Mutating a minibinder against a Bacteroides DUF2441 domain-containing protein

The starting design is a 66-residue minibinder, a short strand followed by two helices, set against a DUF2441 domain-containing protein from Bacteroides. All structures and binding outcomes described here are computed by a model, not measured.

Target sequence: MIQTVNNAIFYHICIYEDYRLRVNQSYNTKGINRTYSKCKKEKQEIESKFEECRLQNYSNLPSRKNCFYVCLEKDVEIWLKELIRHHRYGYQIFKLSCSGFIFWADSYLFSDEDIRNPQKYWNGCSPSDYNCLVEGLFIGDYDVIEDCTHNFRSPM

Starting design: MVYTQANSKLKKQFVKILKAQDAAYLAYLEFEKSDDGDGKDKEKYEKLLEEAEEAFSKAIKEIKSS

Predicted starting complex, target first:
């Protein structure tokens, strides 16, 4: 179910060396998501199955191709571990003020392990559910409040 | 922060944004598959992105003013 937020605090972890957000700058979500366009072929096949499911039964929810991924403060360190386990040498963590539309889903379902995973994913999950690793599919405006990279423990 | 379910007007505006983004993506795929070197597919893609941005800005202004 799609929700709206007005100046909600979310976080974004940037792991791409040629991509930077700037503190005190305003942005909006548009164009094709870089994570989607840069993923490996096997991940692209999974992305296609999830998008096919969205178009069939959940077309009123944001596409993974056209969203901006955000997370909650409580999930930042877990997400960092997940994102840099392929030994990225650099990353940044940004605190954002977000205004727009948000949909929360369980990132653990993003796999080809179970044919039912796409539908389960698009049913969404509560952002307060500690049994899933929620990802926010955000569409809207965001202001970069702070580079808080050093406010969170680096994974060992 | 409190999450609010979008009202009927905002839901309609959101669907309009999604449709514009889907159209831009389809135009992007045609651009990527085409051997059209004159850039017409790219112009179509860019125009669809502009339309999506306009619908987007309208919806966001409403959210911020509520």
């Amino acid at each position: 179910m799609i929700q709206t937020v007005n100046n909600a605090i979310f976080y974004h972890i940037c792991i791409y060396e040629d991509y930077r957000l700037r503190v005190n700058q305003s942005y909006n979500t548009k164009g094709i998501n870089r994570t989607y366009s840069k993923c490996k072929k096997e991940k692209q096949e999974i992305e296609s199955k999830f998008e096919e499911c969205r178009l069939q039964n959940y077309s009123n929810l944001p596409s993974r191709k056209n969203c901006f991924y955000v997370c909650l403060e409580k999930d930042v360190e877990i997400w960092l571990k997940e994102l840099i386990r392929h030994h990225r040498y650099g990353y940044q963590i940004f605190k954002l003020s977000c205004s727009g539309f948000i949909f929360w889903a369980d990132s653990y379902l993003f796999s080809d392990e179970d044919i039912r995973n796409p539908q389960k994913y698009w049913n969404g999950c509560s952002p307060s559910d500690y049994n899933c690793l929620v990802e926010g599919l955000f569409i809207g405006d965001y202001d970069v409040i702070e580079d808080c990279t050093h406010n969170f423990r680096s994974p060992m | 922060m409190v999450y609010t379910q979008a009202n009927s007007k905002l839901k309609k505006q959101f669907v309009k944004i999604l449709k514009a983004q889907d159209a831009a993506y389809l135009a992007y795929l045609e651009f990527e598959k085409s051997d059209d070197g004159d850039g017409k597919d790219k112009e179509k893609y860019e125009k669809l992105l502009e339309e999506a941005e306009e619908a987007f800005s309208k919806a966001i202004k409403e959210i911020k003013s509520s």

The binder's strand pairs with the target backbone at target T4. Helix 1 lays F14 against target I2, L61, P62, F101 and I139, while its D22 forms a salt bridge with target R54. Helix 2 places F56, I60 and I63 along target residues 139–141 and 100–101, and makes salt bridges from E53 to target K30 and from K64 to target D141. Each step mutates the running best and is compared with it; mutations always refer to the binder.

Step 1. E53N is expected to enhance affinity greatly and becomes the running best. On helix 2, the salt bridge to target K30 gives way to simple packing. Binder S57 gains a hydrogen bond to that lysine, and binder V15 and I60 reach target N60 and F101, respectively. The shorter side chain may let the helices settle more closely.

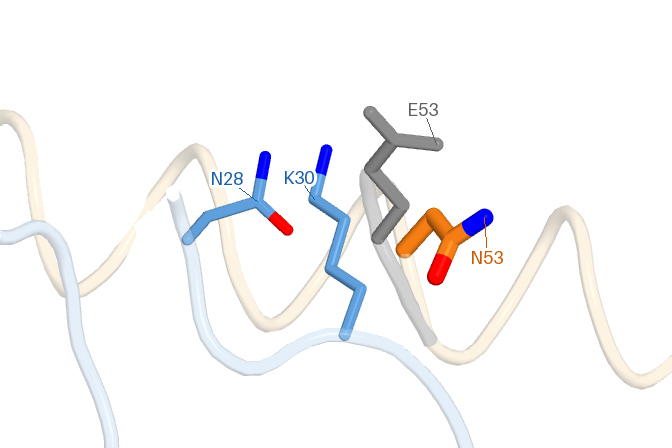
E53N beside target N28 and K30, with the old side chain gray, the new one orange and target residues blue. In every panel, a dashed line is a polar contact in that particular model; a bond that most other predictions lack is treated as absent in the text.

Step 2. With L10W+I63Q, predicted binding is far weaker, and the pair is discarded. Both original residues touch target F101, one from each helix, but the mutant cannot be placed reliably. Crowding by tryptophan or a polar amide in a hydrophobic contact could be responsible.

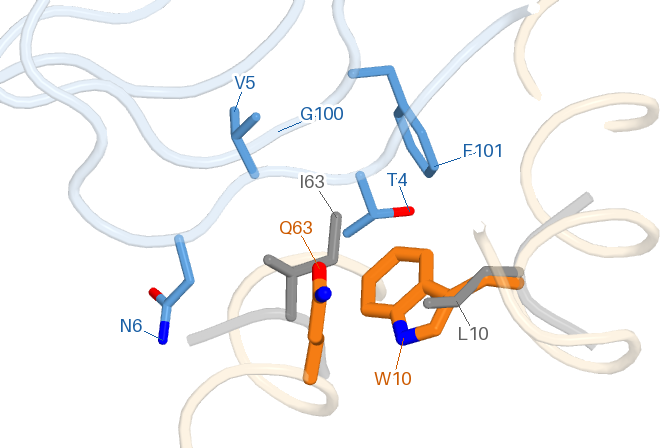
L10W+I63Q with target T4, N6, G100 and F101.

Step 3. T4K leaves predicted binding about the same and is not kept. The strand loses a hydrogen bond to target T4 but retains the backbone pairing, which needs no particular side chain.

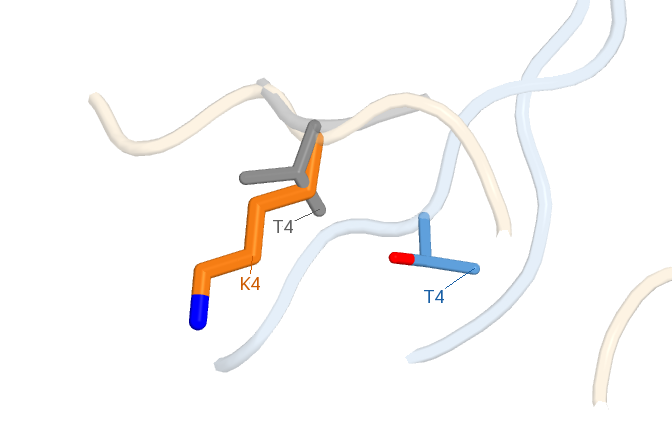
T4K opposite target T4.

Step 4. Y25N+I63V is more likely to bind, by the model, and is carried forward. On helix 1, asparagine gives up tyrosine's contact with target I32, stays against K65 and hydrogen-bonds to N66. Valine preserves the packing on target T4, G100 and F101, though a backbone hydrogen bond to N6 disappears. Either the new polar contact or the smaller hydrophobic residue may account for the gain.

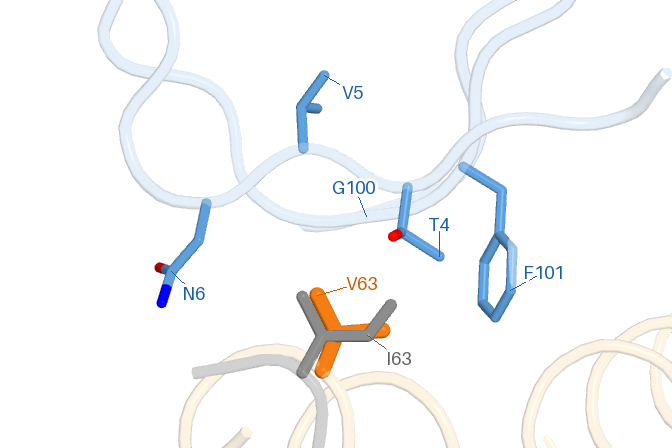
I63V with target T4, N6, G100 and F101.

Step 5. F14E+Q21H is expected to reduce affinity sharply and is dropped. Binder F14 had nestled among target I2, P62, F101 and I139, and Q21 against target N66; the model now finds no dependable arrangement. A charge in that hydrophobic patch is the likelier cause, although histidine is not tested alone.

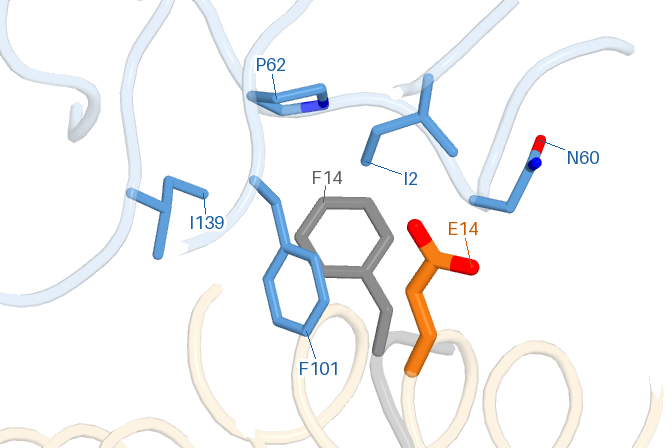
F14E among target I2, P62, F101 and I139.

Step 6. T4N+I17A makes little difference to predicted binding, and the running best stands. Backbone pairing with target T4 persists, and shortening residue 17 on helix 1 removes only a glancing contact with target F101. A few contacts elsewhere lapse without evident cost.

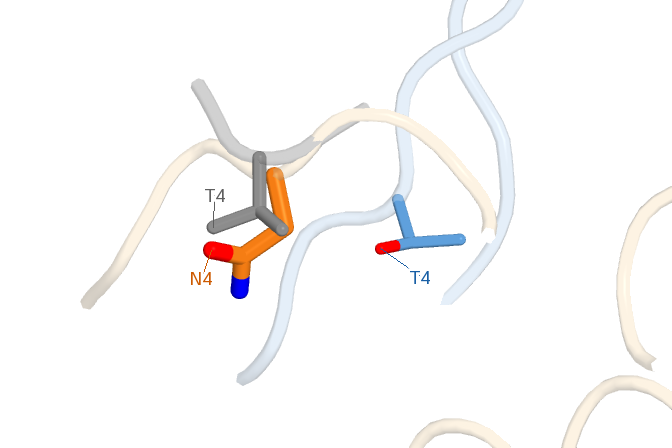
T4N opposite target T4.

Step 7. Predicted binding is essentially unchanged by L10A+N53D, which is not adopted. Alanine still reaches target F101, suggesting that leucine's bulk is dispensable. Aspartate, close to asparagine in shape, rests against target K30 without forming a salt bridge.

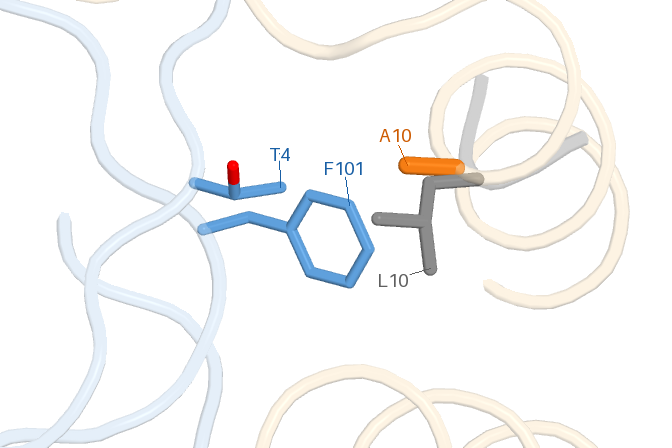
L10A near target T4 and F101.

Step 8. T4V has no clear effect on expected affinity and is set aside. Valine resembles threonine without its hydroxyl, and the backbone again pairs with target T4, consistent with a main-chain interaction.

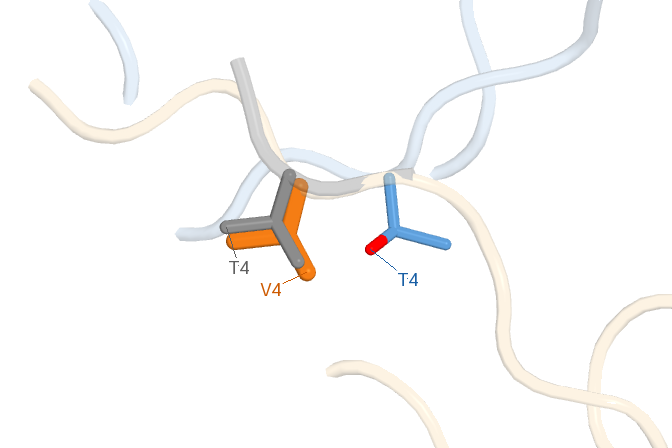
T4V opposite target T4.

Step 9. Q21N+N53Y is less likely to bind, by the model, and is rejected. The two positions still touch target N66 and K30, respectively, but binder F56 loses K30 as binder L49 gains it. Tyrosine's bulk may disturb the packing around this lysine, though the shorter residue 21 could also contribute.

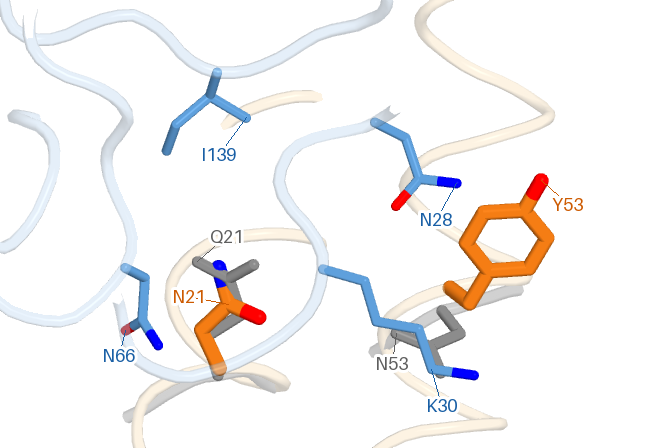
Q21N+N53Y with target N28, K30, N66 and I139.

Step 10. L18K is expected to reduce affinity, so leucine stays. Leucine on helix 1 lies against target N60 and L61; lysine keeps only L61 and brings its positive charge near target R54. Repulsion and poorer packing plausibly explain the loss.

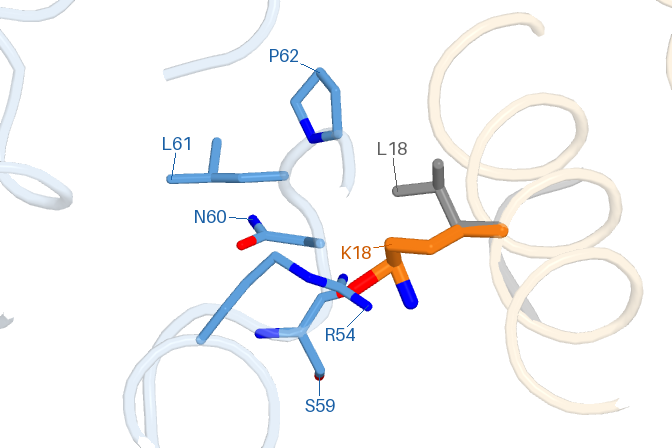
L18K near target R54, N60 and L61.

Step 11. For N53L+F56Y, predicted binding is weaker, and neither mutation is retained. Tyrosine adds hydrogen bonds to target G140 and D141, yet both positions lose target K30. The new bonds may not repay the cost of burying a hydroxyl, or leucine may suit position 53 poorly.

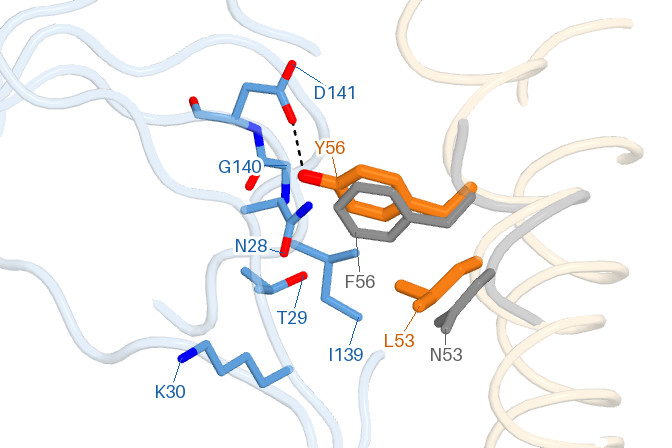
N53L+F56Y with target K30, I139, G140 and D141.

Step 12. N25M+F56W is far less likely to bind, by the model, and is discarded. Methionine forfeits the packing on target K65 and the hydrogen bond to N66, only grazing N33 and N66. Tryptophan keeps phenylalanine's partners and adds target T29. The lost polar contact or strain from the larger ring could underlie the decline.

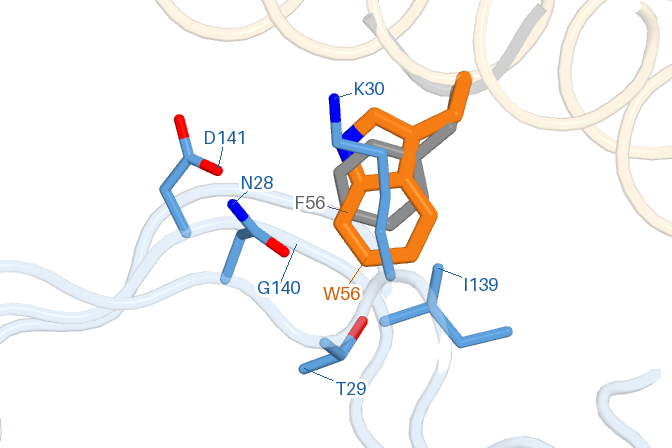
F56W with target N28, T29, K30, I139 and G140.

Step 13. N53A+F56L leaves expected affinity roughly level and is not taken up. Both positions let go of target K30, but leucine holds I139 and G140 and trades N28 for F101. A moderately sized hydrophobic residue thus appears sufficient at 56, and direct contact from 53 seems optional.

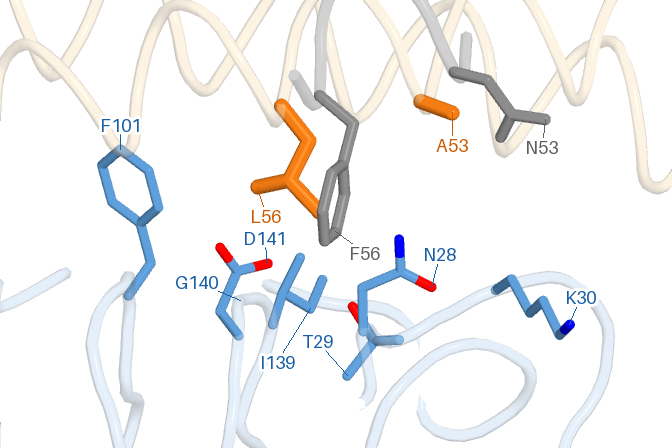
N53A+F56L with target K30, F101, I139 and G140.

Step 14. With D22Y, predicted binding is comparable, and aspartate remains. Tyrosine still packs on target L55, while removing both the salt bridge to R54 and the like-charge approach to E51. The lost attraction and the relieved repulsion may roughly cancel.

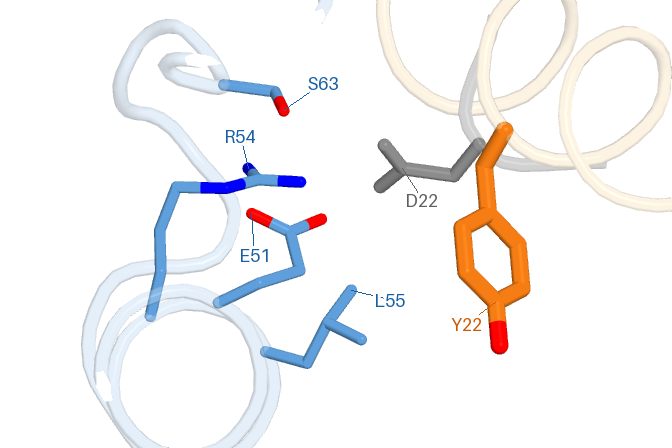
D22Y beside target E51, R54 and L55.

Step 15. Y28S+V63I is expected to reduce affinity and is dropped. Neither residue at 28 touches the target consistently, while isoleucine keeps valine's packing and restores the backbone hydrogen bond to target N6. These contacts do not explain the loss. A preference for valine would agree with step 4, but serine may also destabilize helix 1.

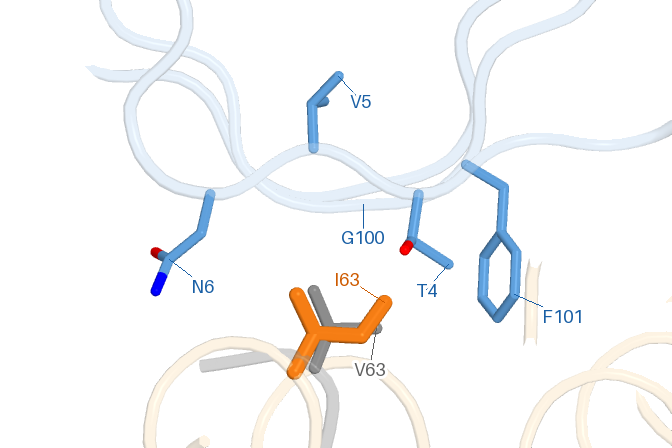
V63I with target T4, N6, G100 and F101.

Step 16. Predicted binding is weaker with N25D+K64R, so the running best is unchanged. Aspartate forms a salt bridge with target K65 but loses the hydrogen bond to N66. Arginine, near the end of helix 2, keeps the salt bridge to target D141 but no longer packs against it. Either loss may outweigh the added charge pair.

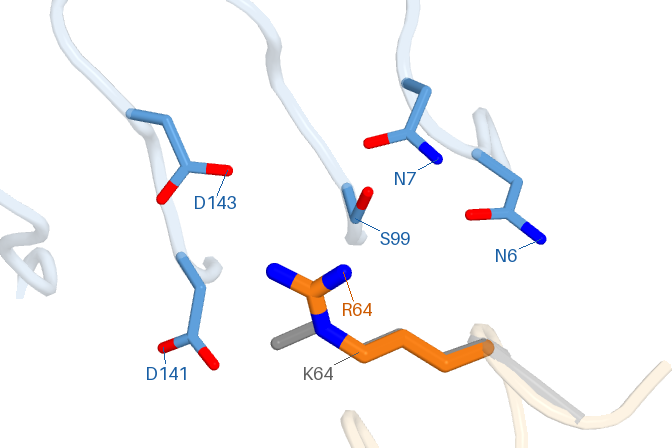
K64R near target N6, S99 and D141.

Step 17. D22N+F56A is expected to reduce affinity greatly and is rejected. Asparagine hydrogen-bonds to target R54 and the S59 backbone, but alanine abandons N28, I139 and G140. The binder shifts, and its strand loses the pairing with target I2 and T4. Since D22Y is tolerated, removal of the hydrophobic anchor at 56 is the more probable cause.

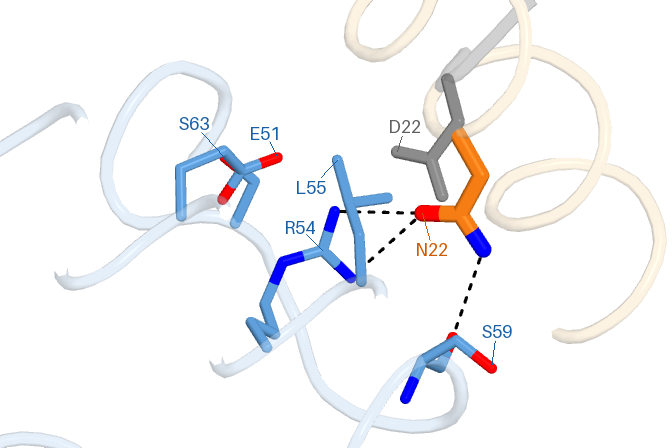
D22N with target E51, R54, L55 and S59.

Step 18. I17L+L49Q is more likely to bind, by the model, and becomes the running best. Residue 17 exchanges a faint contact with target F101 for one with I139. On helix 2, glutamine brushes target G31 and I32, where leucine had no lasting contact. Such marginal contacts do not readily explain the gain.

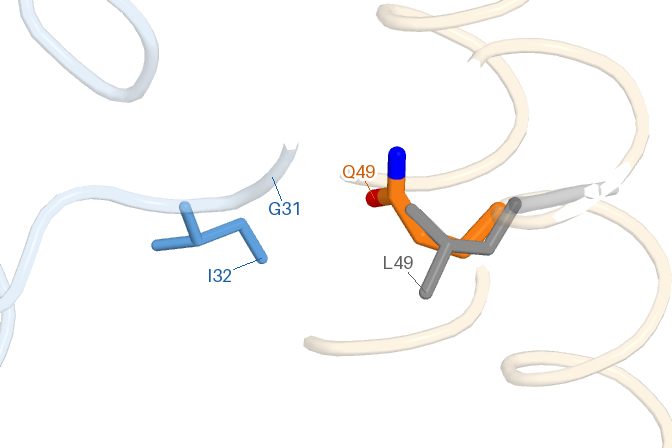
L49Q near target G31 and I32.

The best design overall carries I17L+Y25N+L49Q+E53N+I63V. Its predicted binding is far stronger than that of the starting design, and the model is confident in its interface.

Final design: MVYTQANSKLKKQFVKLLKAQDAANLAYLEFEKSDDGDGKDKEKYEKLQEEANEAFSKAIKEVKSS

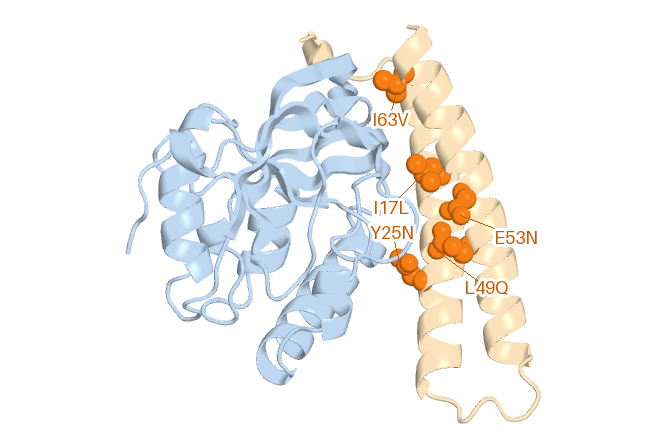
The final complex, with the target pale blue, the binder pale orange and side chains that differ from the start as orange spheres.

For this target, the predictions favor hydrophobic coverage of the surface around its F101 and I139. On the binder, this means phenylalanine at 14, phenylalanine or leucine at 56, and compact aliphatic support from I60 and V63, with L18 against target L61. The binder's strand should preserve its backbone pairing with target I2 and T4, although the side chain at binder position 4 can vary.

Around this core, the predictions favor a small residue at binder position 53 beside target K30, asparagine at 25 near target N66, and lysine at 64 against target D141. Binder position 22 accepts aspartate or tyrosine, and 10 accepts leucine or alanine. They disfavor lysine at 18 and, on the less certain evidence of paired mutations, a charge at 14, tryptophan at 10, glutamine at 63, bulky residues at 53, and alanine, tyrosine or tryptophan at 56. An extra salt bridge or hydrogen bond is not, by itself, a reason to expect stronger binding.